The surface covered by this binder is built mostly from loops, with a few helical turns and strand residues among them, and it mixes nonpolar and aromatic side chains with charged ones. It belongs to a divergent 4Fe-4S mono-cluster domain-containing protein from Staphylococcus, and the binder is a helical miniprotein of 71 residues.

Target sequence: MAKKYTGSDINVYFEPKRCVHATECVRGLSHVFDVNQRPWINPDNDTAEHIAEVVERCPSGALTYELASNEVESHDETRVTYGDNGEIFLYGDFSLVKDGEVMHLNRAILTTDETKTDDPPFYTKSFQGQSDKSRYYKSIQDDNEK

Starting design: MSRREAAEDALALVALAFAVASMARRPEEAFRDYIKRGVARFGPDSEAVLRAVLRRLREDGEYRLVEVVLQ

The two are predicted to dock like this:
């Protein structure tokens, strides 16, 4: 169940079960995503624009946002990228049909490898594991920043 | 608190502990200390669920940080 963090200009949602520990949020805006505060997400501590940009770096979609105008994340293109450890990265606007239900998503990490998931089709392993091979999404992000 | 809610709280605590460790000078100490403080906040029943979550992560290959807590 996603937890809601309400701000004046933006709401942020966090679904712990989908978090792969990529740590983009805390590294991107530590004054908004502050692990030493409760609540740890403070959407009023920066602009909605900056918060949205950092939330979009969350590869699994464990973090999502909604603007105060009720506008939501939107993209013109959906990209599917294969990772090195069984990850299938989706970034864009897509629908996932799971157990007869339709989920509208902007970001997800999926997998067909049963050893990589506790909640198929979602990849649930930690990026803080033994291997740096799961950094493919960061290479794509770096290219976009340049 | 239901077992599902306890598992979700444990997953959140673990996610935040990894974030703390990723930024810390002493990652293992920071991970352990954050988990320990979090367990105290969530009540005594959360520890068994938390240990189950950590065991699963160890099976997934995050050994150094998780082992410090499971010992």
């Amino acid at each position: 169940m996603a937890k809601k963090y309400t701000g004046s200009d933006i709401n942020v949602y966090f679904e712990p079960k989908r978090c792969v520990h990529a740590t983009e949020c805390v590294r991107g805006l530590s004054h908004v995503f502050d692990v030493n505060q409760r609540p740890w997400i403070n959407p009023d501590n920066d602009t909605a624009e900056h918060i949205a940009e950092v939330v979009e770096r969350c590869p699994s979609g464990a973090l999502t946002y909604e603007l105060a105008s009720n506008e939501v994340e939107s993209h013109d293109e959906t990209r599917v990228t294969y990772g090195d450890n069984g990850e299938i990265f989706l970034y864009g606007d897509f629908s996932l049909v799971k157990d007869g239900e339709v989920m509208h998503l902007n970001r997800a990490i999926l997998t067909t490898d049963e050893t990589k998931t506790d909640d198929p089709p979602f990849y649930t392993k930690s990026f803080q594991g033994q291997s740096d091979k799961s950094r493919y999404y960061k290479s794509i992000q770096d290219d976009n920043e340049k | 608190m239901s077992r599902r809610e306890a598992a979700e709280d444990a997953l959140a605590l673990v996610a935040l502990a990894f974030a703390v460790a990723s930024m810390a000078r002493r990652p293992e100490e920071a991970f352990r200390d954050y988990i320990k403080r979090g367990v105290a906040r969530f009540g005594p029943d959360s520890e068994a669920v938390l240990r189950a979550v950590l065991r699963r992560l160890r099976e997934d290959g995050e050994y150094r940080l998780v082992e410090v807590v499971l010992q």

All structures and binding effects here were computed, and only experiments could confirm them. Each candidate was made from the best design so far, and edits always refer to the binder.

The first candidate was E8D/L11I/A15Y, all in helix 1. E8 had hydrogen-bonded to the backbone of target M1, L11 had rested on target P16 and K17, and A15 on target C19. The edits were predicted to destabilize the complex severely and were dropped. The binder could no longer be placed reliably, so there were no new contacts to interpret. Tyrosine may have been too bulky for the alanine's place, but the three effects could not be separated.

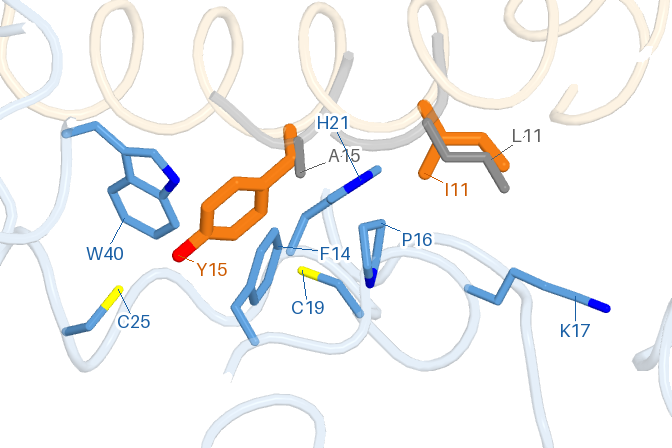
A15Y and L11I near target P16, K17 and C19, with old side chains in gray, new ones in orange and target residues in blue. In every panel, a dashed line is a polar contact in that particular model; only those that persist from model to model count as bonds in the text.

A7Y/A12E/A19M changed the same helix. A7 had made no lasting contact, while A12 had touched target P16 and A19 target V26. This candidate was predicted to stabilize the complex greatly and became the best design so far. E12 formed a salt bridge with target K3, hydrogen-bonded to target Y5 and W40, and lay against target F14. M19 reached target C19, H21, T23 and W40, whereas Y7 only grazed target K17. Binder M23 also gained target T23, and binder E8 lost its hydrogen bond. The longer side chains at 12 and 19 probably filled space that alanine had left empty, though neither edit was made alone.

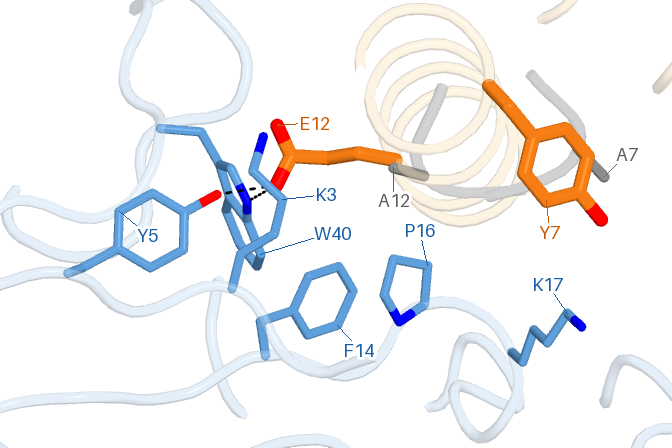
A12E and A7Y with target K3, Y5, F14, K17 and W40.

In helix 2 came Y34M/G38Q/R41K. Y34 had leaned on target V35 and hydrogen-bonded to its backbone, G38 had lacked a steady partner, and R41 had lain against the like-charged target R38. Together the edits were predicted to stabilize the complex, and all were carried forward. M34 kept the V35 contact without the hydrogen bond, Q38 brushed target V35, N36 and R38, and K41 just reached N36. Binder F42 now met target R38, while binder M19 lost target C19. Relief of repulsion between the two arginines was one plausible contribution.

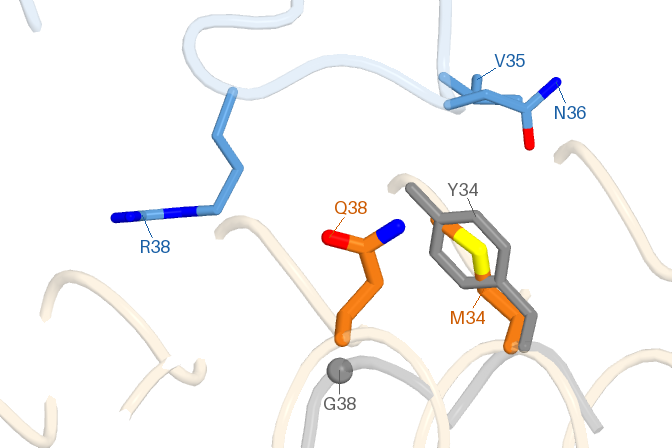
Y34M and G38Q beside target V35, N36 and R38.

F42L/R56V/E59V replaced the phenylalanine lying on target R38 and two residues of helix 3. Both of those had skimmed target D118, and R56 target K17 as well. The predicted stability of the complex hardly moved, and the edits were not kept. None of the new side chains held a steady contact, which suggested that the old contacts had been worth little.

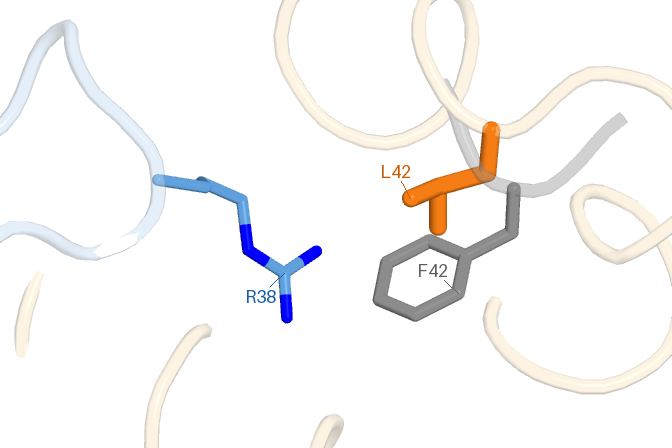
F42L next to target R38.

S22V altered a helix 1 serine in light contact with target H21 and T23. It was predicted neither to stabilize nor to destabilize the complex appreciably, so serine stayed. Valine did settle against target T23, but that small added contact apparently brought no net benefit.

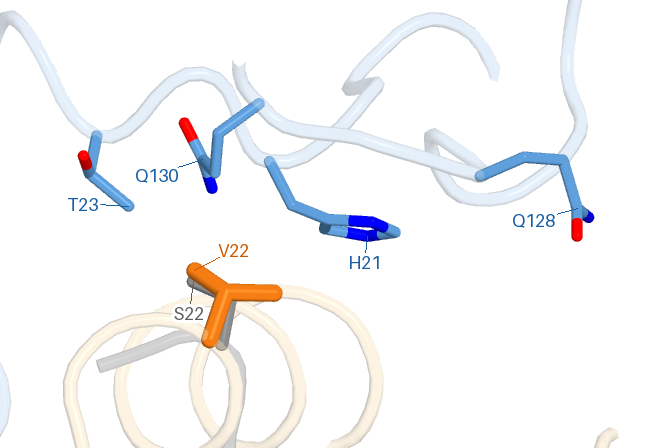
S22V with target H21, T23, Q128 and Q130.

In Y7R/M23A/E59M, Y7 had by now no steady contact, M23 had stretched from the end of helix 1 across target T23, V26 and R27, and E59 had grazed target D118. A large destabilization of the complex was predicted, and the candidate was set aside. None of the replacements engaged the target, the binder shifted, and its L11 lost target K17. Losing the methionine's broad nonpolar contact seemed the likeliest cause, although the other edits may have shared in it.

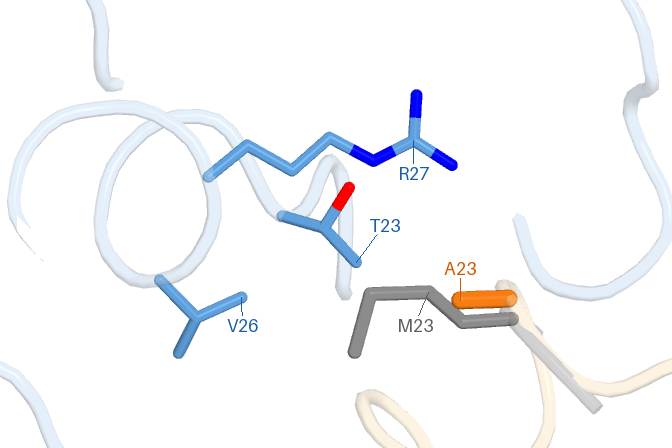
M23A facing target T23, V26 and R27.

A15N/L16I/S22Y ran along helix 1, where A15 had sat against target F14 and C19, L16 against target V35 and W40, and S22 loosely by target H21 and T23. The combination was predicted to destabilize the complex strongly and was rejected. Yet N15 added hydrogen bonds to target H21 and the backbone of target P16, I16 kept the leucine's partners, and Y22 met target H21 and Q128 and hydrogen-bonded to target S126. These contacts did not explain the loss. Stripping water from an asparagine, or fitting a β-branched residue into the helix, may have cost more than the new bonds returned.

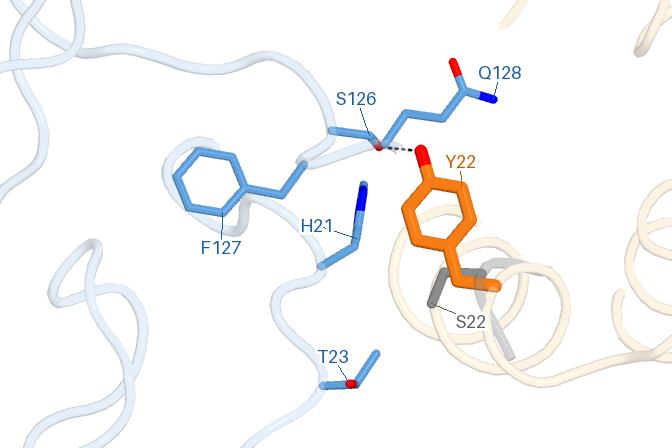
S22Y among target H21, T23, S126, F127 and Q128.

Next was L11Y/M23Y/Q38L. L11 had covered target P16 and K17, M23 had spanned target T23, V26 and R27, and Q38 had lightly met target V35, N36 and R38. The prediction was a greatly destabilized complex, and the edits went no further. Y11 retained only K17, Y23 lost R27, and L38 found no steady partner. Binder A15 also came away from target C19, while binder L13 gained target R38. Rigid rings may have seated helix 1 less well than the aliphatic side chains had.

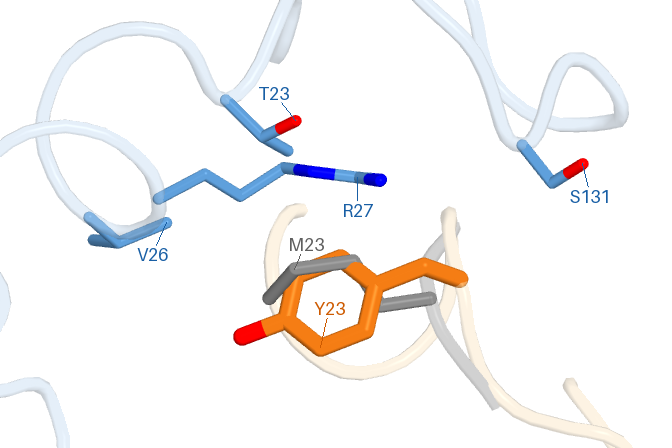
M23Y with target T23, V26, R27 and S131.

M19E changed a single methionine that had nestled among target H21, T23, C25 and W40. On its own it was predicted to destabilize the complex greatly, so methionine remained. Glutamate kept H21 and T23 and hydrogen-bonded to the latter's backbone, but it lost C25 and W40. Binder A15 lost target C19 too, and binder R56 came close to the like-charged target K17. One hydrogen bond probably could not pay for a charge in this partly nonpolar pocket.

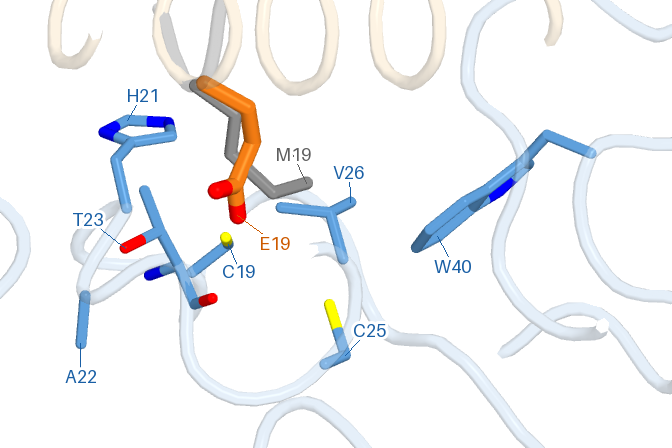
M19E amid target H21, T23, C25 and W40.

L11E put an acid in place of the leucine lying on target P16 and K17. The complex was predicted to be about as stable as before, and leucine was retained. Glutamate still touched P16 but lost K17, forming no salt bridge with it. This position seemed far more tolerant of charge than binder position 19, perhaps because it was more exposed.

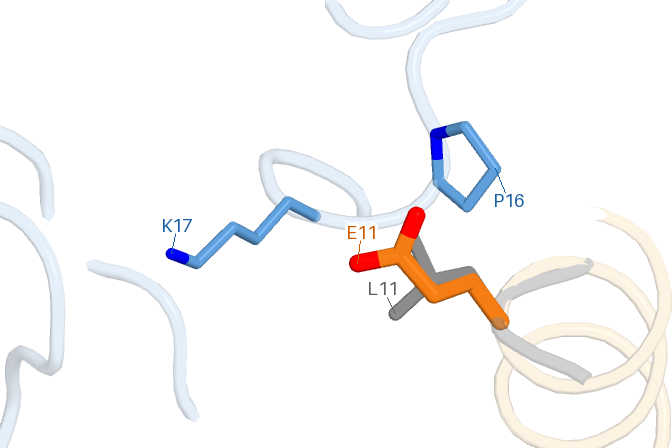
L11E beside target P16 and K17.

M19H returned to the methionine held between target H21, T23, C25 and W40. Histidine was predicted to destabilize the complex severely and was not adopted. It touched target H21, T23 and V26, and binder M23 lost target T23. Like glutamate, histidine failed to reach C25 and W40, suggesting that the pocket called for a long, flexible, nonpolar side chain.

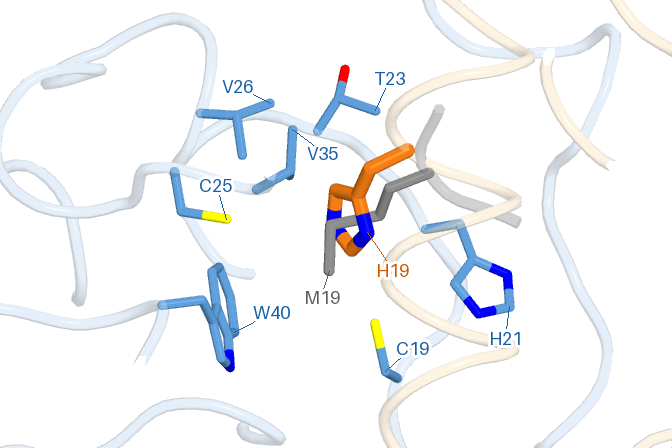
M19H with target H21, T23, C25, V26 and W40.

A15L enlarged the alanine that had faced target F14 and C19. This one edit was predicted to destabilize the complex strongly, and alanine stayed. Leucine lay against target P16 and H21 instead, while binder L11 lost target K17 and binder L13 gained target R38. It looked as though the larger side chain could not fit and had nudged the helix. That would also agree with the earlier candidates carrying tyrosine or asparagine here.

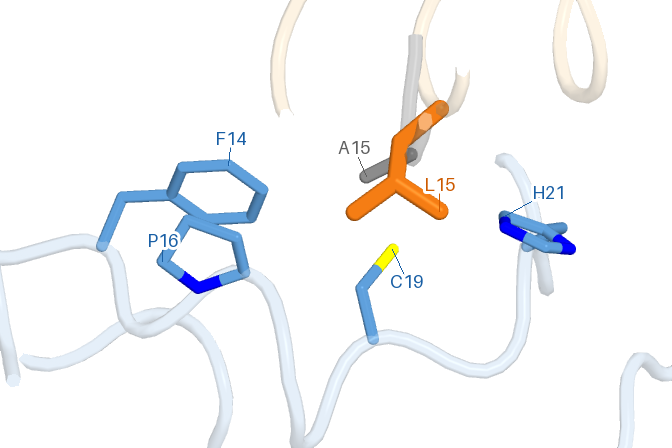
A15L near target F14, P16, C19 and H21.

D9E lengthened a helix 1 aspartate that had formed salt bridges with target K3 and R38. Predicted stability was essentially unchanged, and the edit was left behind. Glutamate made the same bridges, so the flexible target side chains apparently accommodated either length.

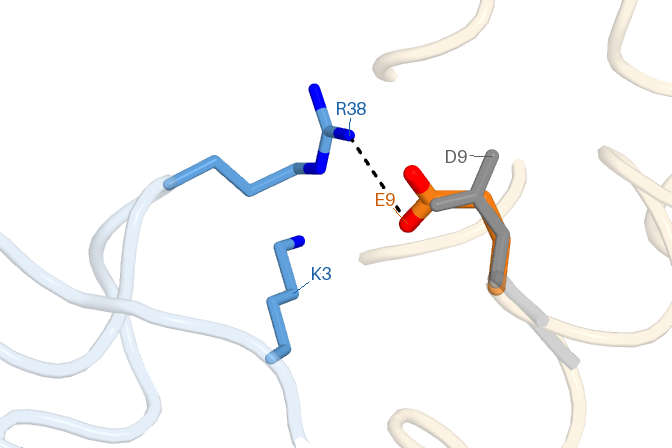
D9E with target K3 and R38.

D9E/S22K/Q38E combined that edit with two at lightly engaged positions, S22 by target H21 and T23, and Q38 by target V35, N36 and R38. It was predicted to leave the complex about equally stable and was not carried forward. K22 lay along target H21 and T23 and hydrogen-bonded to target S126 and the backbones of target H21 and F127. E38 formed a salt bridge with target R38, but E9 now bridged only target K3, and binder F42 lost its contact with R38. The gains and losses may simply have cancelled.

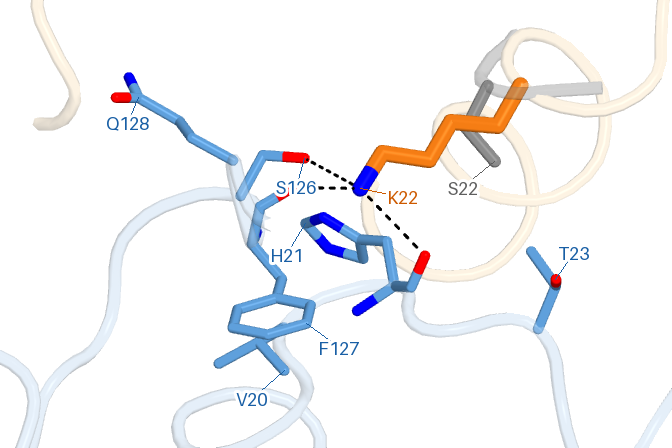
S22K among target H21, T23, S126 and F127.

D60I replaced a helix 3 aspartate that had made a backbone hydrogen bond to target K125 while sitting near the like-charged target D118. The edit was predicted to stabilize the complex, and it joined the best design so far. Isoleucine rested against D118, binder F18 and A21 gained target F127, and binder A15 gained target P16. Removing the repulsion probably let the surfaces close up, outweighing the lost hydrogen bond.

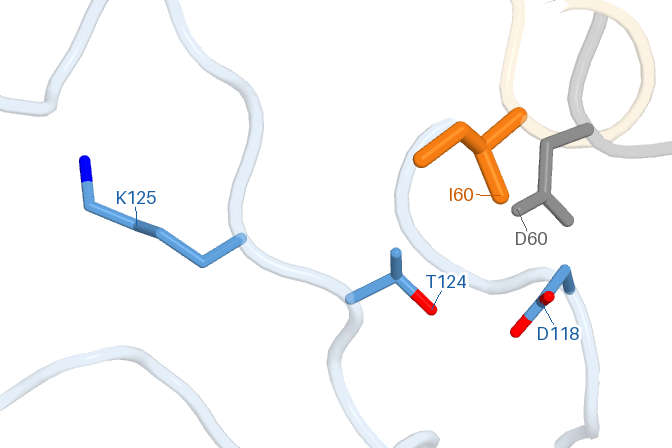
D60I beside target D118, T124 and K125.

In E12M/A24R/Q38K, E12 had held its salt bridge to target K3 and hydrogen bonds to target Y5 and W40. Loop residue A24 had no steady contact, and Q38 now hydrogen-bonded to the backbone of target V35. The candidate was predicted to destabilize the complex greatly and was discarded. M12 touched target K3, F14 and P16 without any of those polar bonds, R24 stayed free, and K38 kept the backbone bond. Binder F18, A21 and P27 all lost target F127. Loss of the glutamate's network was the most likely explanation, though it was not tested separately.

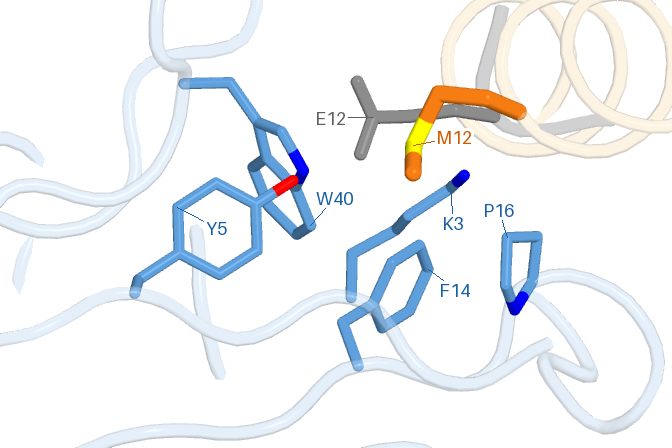
E12M with target K3, Y5, F14, P16 and W40.

The best design overall carried A7Y/A12E/A19M/Y34M/G38Q/R41K/D60I. These edits were predicted to stabilize the complex greatly relative to the start, and the interface was modelled with confidence.

Final design: MSRREAYEDALELVALAFMVASMARRPEEAFRDMIKRQVAKFGPDSEAVLRAVLRRLREIGEYRLVEVVLQ

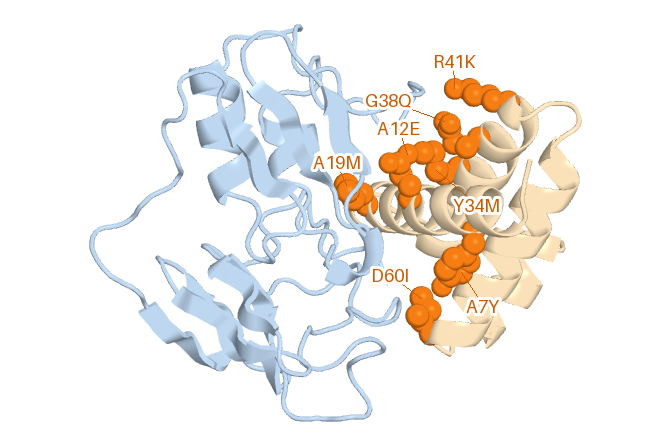
The whole final complex, with the target in pale blue, the binder in pale orange and side chains that differ from the start as orange spheres.

The predictions favored a binder that gripped this target mainly through helix 1. The firmest evidence, from single edits, was for a small alanine at 15 against target F14, P16 and C19, and for methionine at 19 reaching target C25 and W40. Combined edits pointed to glutamate at 12 for target K3, Y5 and W40, and to methionine at 23 across target T23, V26 and R27. Around this core, binder L16, V20 and M34 covered target V35, and binder F18, A21, P27, E28, E62 and L65 gathered around target F127. Isoleucine was preferred to aspartate at 60, beside target D118, and binder M34, Q38 and K41 were favored as a group.

Binder positions 9, 11 and 22 each tolerated a substitution without gain, and extra hydrogen bonds did not reliably improve predicted binding. The predictions argued against enlarging position 15, putting a polar or charged residue at 19, or leaving an acid at 60. Less certainly, they also argued against giving up the carboxylate at 12 or trading the methionine at 23 for a very short or aromatic side chain.